# Fitting a nanobody to a MarR family regulator

A surface that mixes acidic and oily side chains poses a chemical problem: a binder must cover the nonpolar patches without stranding charges away from water. The target here, a MarR family transcriptional regulator from Halobacteriales, offers such a mixture.

Target sequence: MSANSKRSDWDSVESLDWMLSVDDRLLTYFGKHGPGLCPEAAGMLGLHVSFAEKRCETLCDHGFLRKCNTRYHLTDIGQQYLDTDE

Starting nanobody: QVQLVESGGGLVQAGGSLRLSCAASGSISRVLAMGWYRQAPGKQRELVAAIIINGIPKYADSVKGRFTISRDNAKNTVYLQMNSLKPGDTAVYYCNLKKISSSGRPNYWGQGTQVTVSS

Modelled complex:
Amino acid sequence: MSANSKRSDWDSVESLDWMLSVDDRLLTYFGKHGPGLCPEAAGMLGLHVSFAEKRCETLCDHGFLRKCNTRYHLTDIGQQYLDTDE
Amino acid sequence: QVQLVESGGGLVQAGGSLRLSCAASGSISRVLAMGWYRQAPGKQRELVAAIIINGIPKYADSVKGRFTISRDNAKNTVYLQMNSLKPGDTAVYYCNLKKISSSGRPNYWGQGTQVTVSS
């Protein structure tokens, strides 16, 4: 987004469309299995590894994961996203 | 599925303050954002403020510096503190919750709470 092309903060809220359904599956994987390598998640989920790496990095960029020593960890935000209230 | 209950609206003089609350219940996992929209008579519904799951607040230009959105995750409740209210803030305020699902991003709406600012 360029500053001149946006008219309000509303566009930023609407642009949350970045999250794909596969991102939910990756976050669910790390929530269930704990910190891990992206190729392991890709294998378990039937995803192409290079695609899964791109999504994991995107999830890091948005604060859902953090990468530490090649392993991806859920952040507090990632865990909060996954929590189910009954 | 998701129920949103708004409270805190009312009549207030210009320069005054109100605090709106919106409590969410039901299937409240996978929430991307919660926030507030408003609609004045004869106008389109507009975003006022939203808080994204990663905690980043967003505001309409017309309310920046006067309104503050916050979220209590333990209570699944979002708040809108409205200070320095102006007659132009008069509207019905609607709570909104955005989720992710396999087929889209469904929106859930509250029934609205009236805010009236008199001069």
């Amino acid at each position: 987004m360029s500053a001149n092309s946006k008219r309000s903060d509303w566009d930023s809220v609407e642009s949350l469309d970045w999250m794909l359904s596969v991102d939910d599956r990756l976050l669910t994987y790390f929530g269930k299995h704990g910190p891990g390598l992206c190729p392991e998640a890709a294998g378990m989920l039937g995803l192409h590894v290079s695609f899964a790496e791109k999504r994991c990095e995107t999830l890091c960029d948005h604060g859902f994961l953090r990468k530490c020593n090649t392993r991806y960890h859920l952040t507090d935000i990632g865990q909060q996203y996954l929590d189910t209230d009954e | 599925q998701v129920q949103l209950v708004e409270s805190g609206g009312g009549l207030v003089q210009a320069g005054g303050s109100l605090r709106l609350s919106c409590a969410a219940s039901g299937s409240i996992s996978r929430v991307l954002a919660m926030g507030w929209y408003r609609q004045a008579p004869g106008k389109q519904r507009e975003l006022v403020a939203a808080i994204i799951i990663n905690g980043i607040p967003k505001y309409a230009d017309s309310v920046k510096g006067r309104f503050t959105i916050s979220r209590d995750n333990a209570k699944n409740t979002v708040y809108l503190q409205m200070n320095s209210l102006k007659p132009g803030d008069t509207a019905v305020y609607y709570c909104n919750l955005k989720k992710i699902s396999s087929s889209g991003r469904p929106n859930y709406w509250g029934q609205g709470t009236q805010v009236t600012v008199s001069s």

All structures and effects on binding are computational judgments of a modelled interface, and none is measured. Numbering runs sequentially along each chain, without an antibody scheme. Replacements are always in the binder, and each variant is built from and compared with the reference, the best design so far.

## The binder's CDR1 and CDR3 loops

Are G26D and L32I in CDR1, with R105Y in CDR3, a help, a hindrance or neither?

Result: A predicted hindrance. Neither the starting design nor this variant has a reliable placement on the target, so contacts cannot explain the difference.

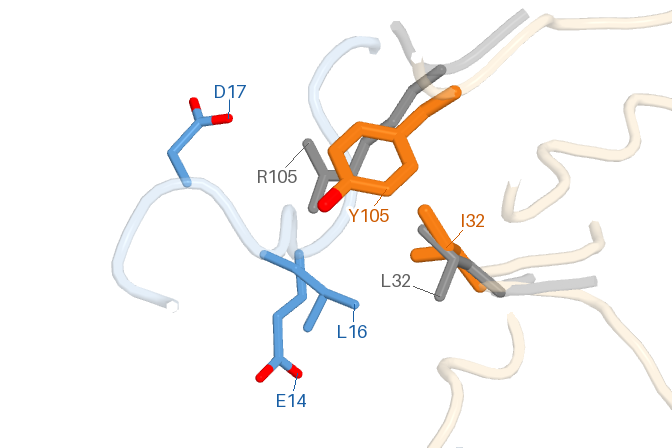
R105Y and L32I in an overlay with target Glu14, Leu16 and Asp17, with old side chains gray, new ones orange and target residues blue. Here and below, any dashes link polar atoms that lie close in one sampled model; a bond that most other predictions lack is treated as absent in the text.

What do G26H and V31M, both in CDR1, do to affinity?

Result: They reduce predicted affinity. Both add bulk, but the binder's position remains uncertain and the cause is unclear.

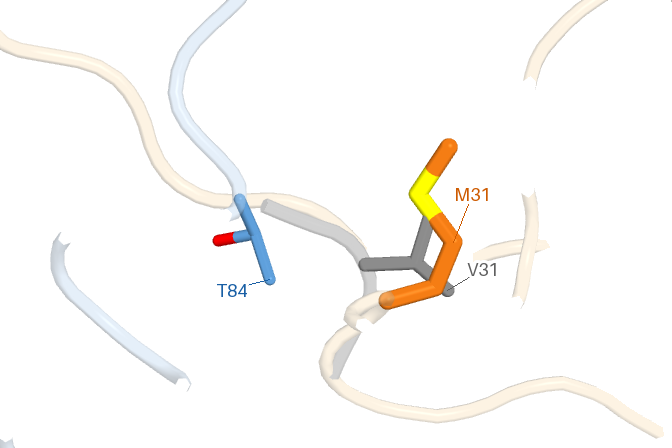
V31M in an overlay with target Thr84.

Do I100M and S101I in CDR3 tighten or loosen the complex?

Result: They tighten the modelled complex, and this variant becomes the reference. A credible pose emerges, with binder Met100 against target Met19 and Tyr81, while binder Ile101 makes no lasting contact. Flexible methionine may suit this nonpolar patch, though the pair is not tested separately.

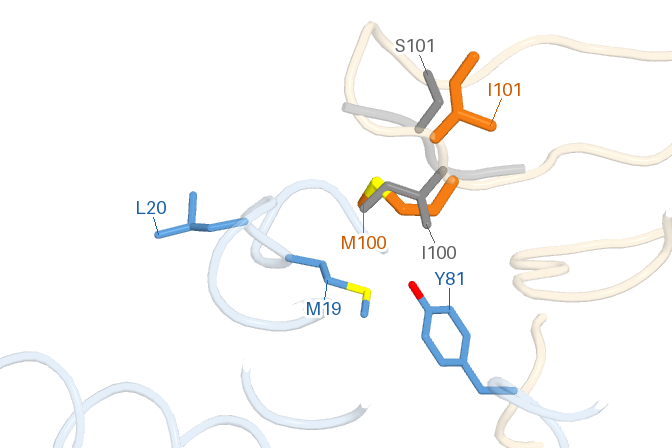
I100M and S101I with target Met19, Leu20 and Tyr81.

## CDR1 and the surface around target Tyr81

What is the call on R30Y and V31A in CDR1, with K98R in CDR3: keep, cut or indifferent?

Result: Cut; predicted binding worsens sharply, and the pose becomes unreliable. In the reference, binder Arg30 forms a salt bridge with target Asp24, hydrogen-bonds to Thr28, and meets Tyr81 through packing and a backbone-to-backbone hydrogen bond. Binder Val31 only grazes that tyrosine, and binder Lys98 has no stable partner. Losing the positive charge at 30 is therefore the likeliest cause.

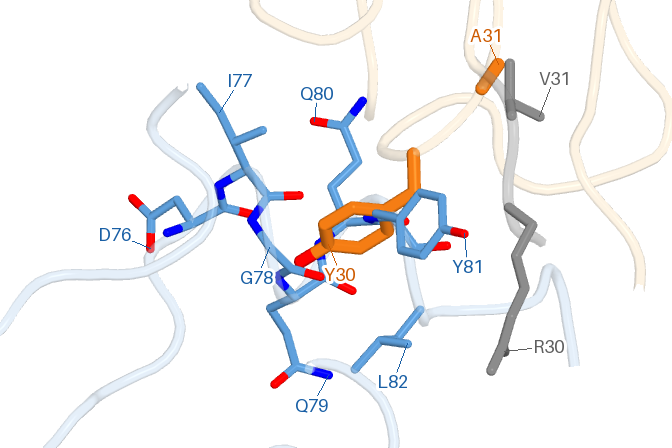
R30Y and V31A in an overlay with target Ile77, Gln80, Tyr81 and Leu82.

How does a variant with S29I in CDR1 and R105S in CDR3 fare against the reference?

Result: It is predicted to fare far worse, with no dependable pose. In the reference, binder Ser29 rests on target Thr84, and binder Arg105 hydrogen-bonds to the backbone of target Leu16 and Met19. Isoleucine may crowd the first site, or serine may be too short for the second.

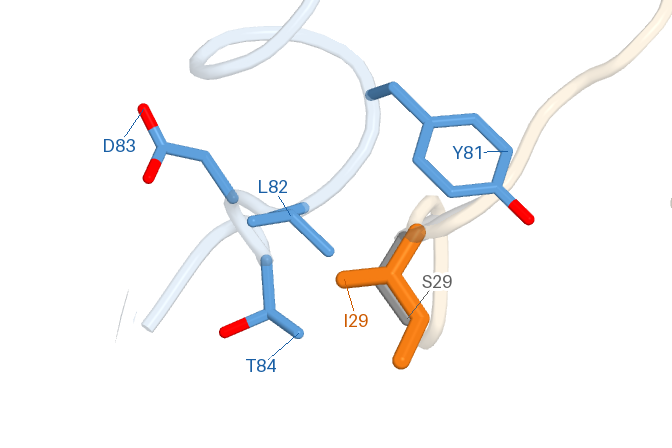
S29I in an overlay with target Tyr81, Asp83 and Thr84.

What is the verdict on G26L and L32R in CDR1: help, hindrance or neither?

Result: A large predicted hindrance, leaving the pose uncertain. Binder Gly26 has no regular contact to lose, but binder Leu32 lies against target Leu16 and Tyr81. Placing a charge in that oily spot is plausibly costly.

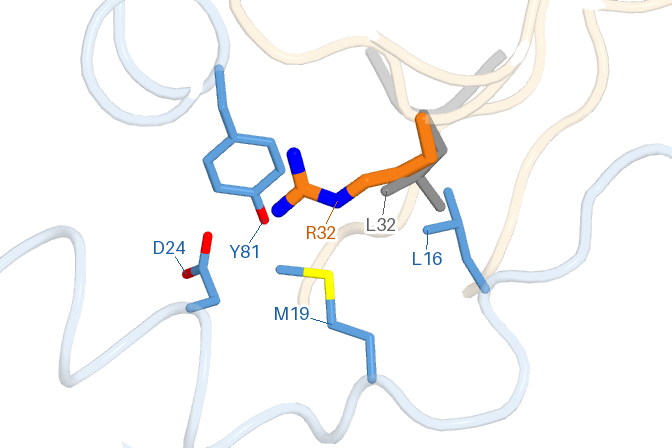
L32R in an overlay with target Leu16, Met19, Asp24 and Tyr81.

What happens to affinity with I28L and L32R in CDR1, plus R105Y in CDR3?

Result: Predicted affinity falls, and the placement is again doubtful. Binder Ile28 only brushes target Asp85. The other replacements seem more consequential: one puts charge at the nonpolar position 32, and the other swaps a flexible hydrogen-bond donor for a stiff ring.

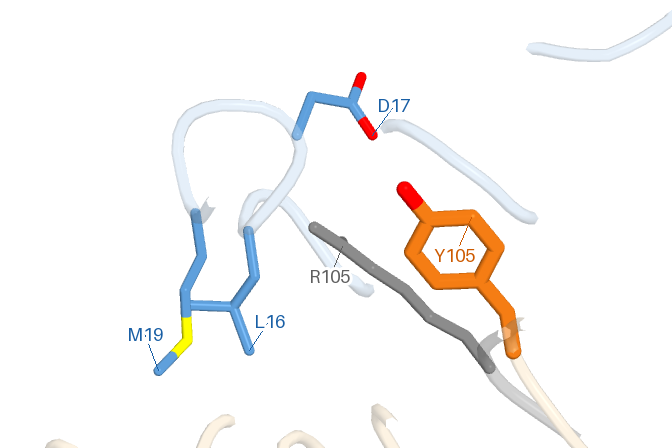
R105Y in an overlay with target Leu16, Asp17 and Met19.

## CDR2 and the neighbouring loops

Do R30E in CDR1 and I52W in CDR2 tighten or loosen the complex?

Result: They greatly loosen the modelled complex, which has no trustworthy pose. Glutamate at 30 would face target Asp24 with like charge. Tryptophan may also be too large where binder Ile52 skims the target loop from Val13 to Leu16.

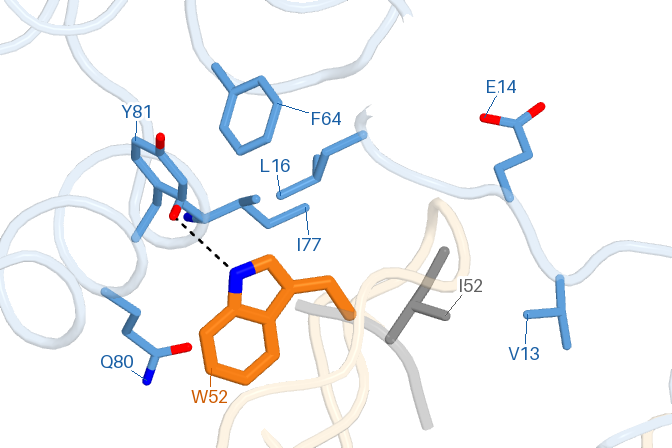
I52W with target Val13, Glu14, Leu16, Phe64, Ile77 and Tyr81.

Keep, cut or indifferent: I52D and N54R in CDR2, with R105Q in CDR3?

Result: Keep; predicted binding improves, making this the reference. Binder Asp52 now sits against target Ser12. Binder Arg54 packs on target Ile77, as asparagine did, and binder Gln105 preserves the hydrogen bonds to the target backbone, suggesting that they need no charge. Binder Arg30 gains packing on target Asp24, and binder Lys98 on target Val13. No single replacement can claim the gain.

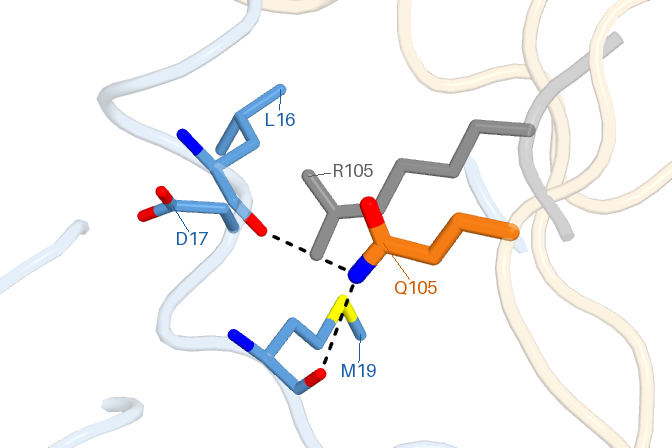
R105Q with target Leu16, Asp17 and Met19.

How does a variant carrying L32I in CDR1 and R54I in CDR2 compare?

Result: It fares worse in the prediction. Binder Ile32 keeps leucine's partners, and binder Ile54 adds target His62 and Phe64 to the Ile77 contact. However, the pose shifts: binder Arg30 loses its packing on target Asp24, and binder Gln105 its hydrogen bond to target Met19. Local gains may be outweighed by losses elsewhere.

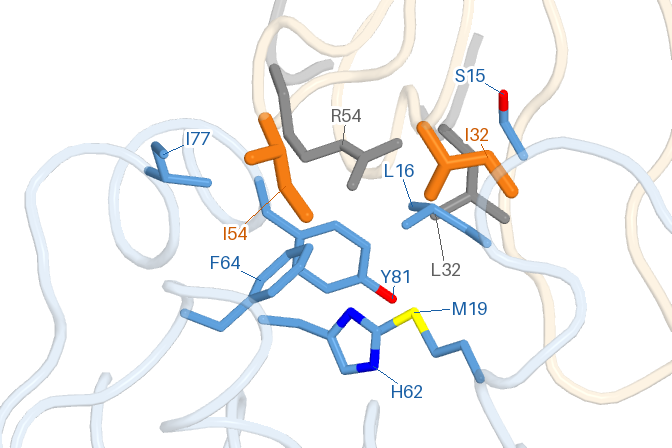
R54I and L32I with target Leu16, His62, Phe64, Ile77 and Tyr81.

Are M100L and Q105R in CDR3 a help, a hindrance or neither?

Result: Neither, really; predicted binding is about equal, and the reference stays. Binder Met100 reaches target Met19, Ser21, Asp24 and Tyr81, whereas leucine meets only Met19. Binder Arg105 keeps the backbone hydrogen bonds and adds packing on target Asp17, while binder Arg54 picks up target His62 and Phe64. These changes may offset one another.

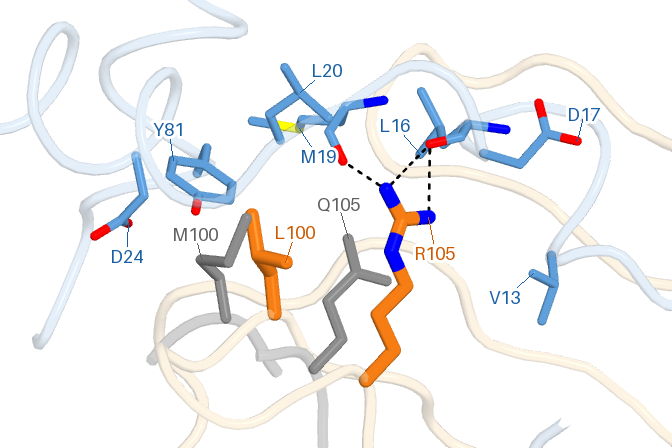
M100L and Q105R with target Leu16, Asp17, Met19, Asp24 and Tyr81.

What do L32F in CDR1 and Y59W in CDR2 do to affinity?

Result: They reduce predicted affinity steeply, and no convincing pose remains. Binder Tyr59 has no persistent target contact, so suspicion falls on phenylalanine, which may not fit against target Leu16 and Tyr81. An indirect effect of tryptophan remains possible.

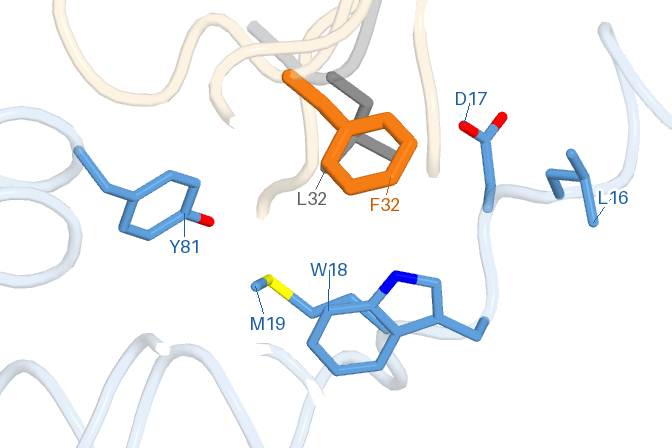
L32F with target Leu16, Met19 and Tyr81.

## CDR2, CDR3 and the rim of the site

In the model, do P57L in CDR2 and K98R in CDR3 tighten or loosen the complex?

Result: They tighten it, giving a new reference. Binder position 57 has no consistent target contact before or after, and binder Arg98 trades lysine's packing on target Val13 for glancing contact with Val13 and Glu14. Binder Arg54 gains a hydrogen bond to target His62, so the benefit may be indirect.

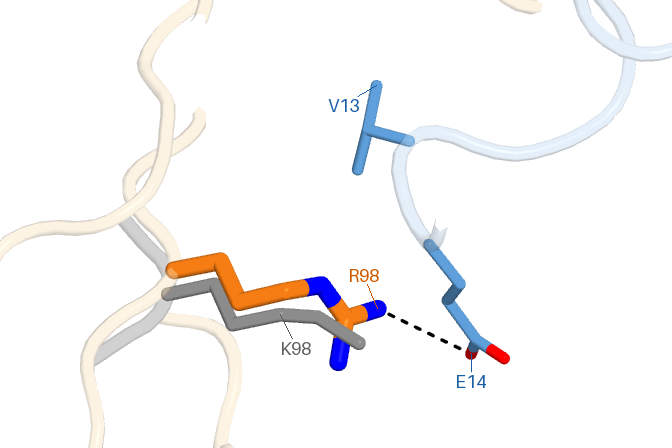
K98R with target Val13 and Glu14.

What is the call on R54V in CDR2 and N96Y in CDR3?

Result: Cut; predicted binding worsens. Binder Arg54 lies along target Leu16, Phe64 and Ile77 and hydrogen-bonds to His62, but short, nonpolar valine retains only Ile77. Binder Tyr96, like asparagine, makes only marginal contact. The pose shifts, costing binder Arg30 and Met100 their packing on target Asp24, and binder Gln105 its bond to target Leu16.

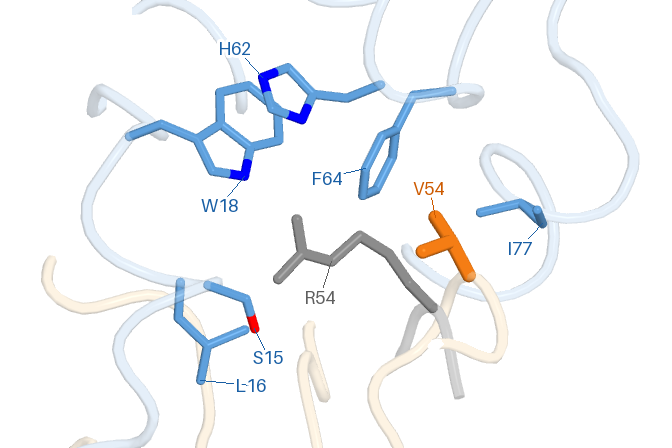
R54V with target Leu16, His62, Phe64 and Ile77.

How does a variant with R54M in CDR2 and R98G in CDR3 fare?

Result: Far worse in the prediction, with no secure placement. Methionine offers length but cannot reproduce arginine's hydrogen bond to target His62. Glycine removes a positive charge near target Glu14 and may loosen CDR3. Either could be responsible.

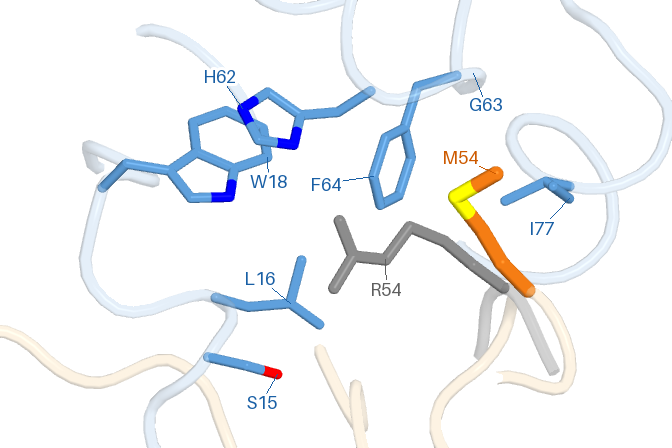
R54M in an overlay with target Leu16, His62, Phe64 and Ile77.

Are G26R in CDR1 and S102E in CDR3 a help, a hindrance or neither?

Result: A predicted help, and both are carried forward. Binder Arg26 brushes target Asp85, which glycine does not, and binder Glu102 grazes target Ser21 as serine did. The pose shifts, and binder Arg98 forms a salt bridge with target Asp17, which may matter more than either light contact.

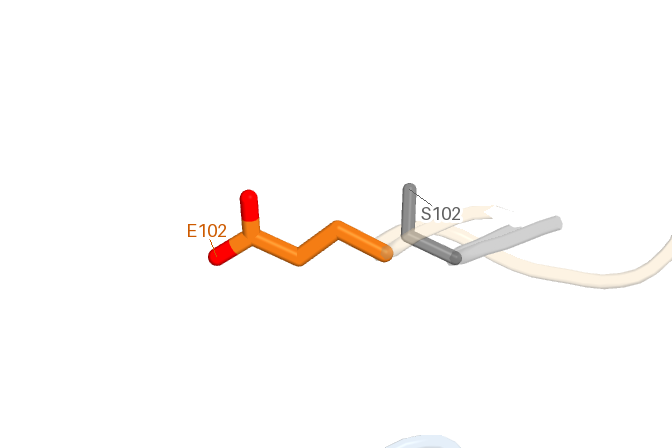
S102E, with no target residue close enough to be drawn.

## The whole interface

This last variant is the best overall, with a confidently modelled interface and far better predicted binding than the start. It carries G26R, I52D, N54R, P57L, K98R, I100M, S101I, S102E and R105Q.

Final nanobody: QVQLVESGGGLVQAGGSLRLSCAASRSISRVLAMGWYRQAPGKQRELVAAIDIRGILKYADSVKGRFTISRDNAKNTVYLQMNSLKPGDTAVYYCNLRKMIESGQPNYWGQGTQVTVSS

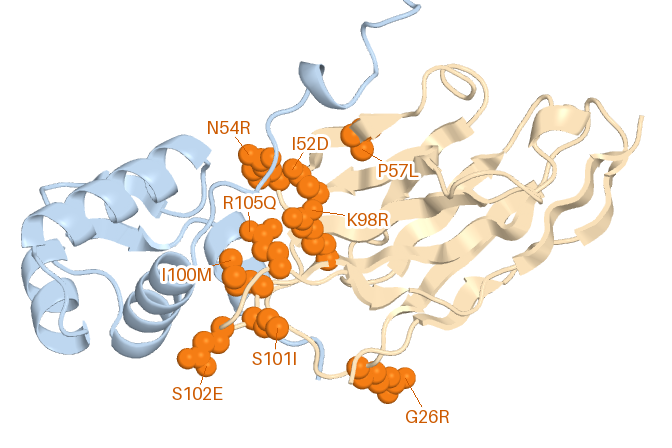
The final complex, with the target pale blue, the binder pale orange and side chains that differ from the start as orange spheres.

What does this target want? Because every variant combines replacements, preferences at single positions are inferences. The predictions favor a nonpolar centre on target Tyr81, covered by binder Leu32, Ile53 and Met100, although leucine at 100 is tolerated alongside Arg105. At the edges, binder Leu47 and Lys58 pack on target Trp10, binder Ser29 rests on target Thr84, and the backbone of binder Ser27 hydrogen-bonds to target Asp85.

Around that centre, they favor long polar side chains. Binder Arg30 pairs with target Asp24, and binder Arg98 with target Asp17. Binder Arg54 packs on target Leu16 and Ile77 while hydrogen-bonding to His62 and the Glu14 backbone. Glutamine or arginine at binder position 105 reaches the backbone of target Leu16 and Met19.

The predictions argue against removing or reversing the charge at binder position 30, placing charge or an aromatic ring at 32, making 54 purely nonpolar, and using serine or tyrosine at 105.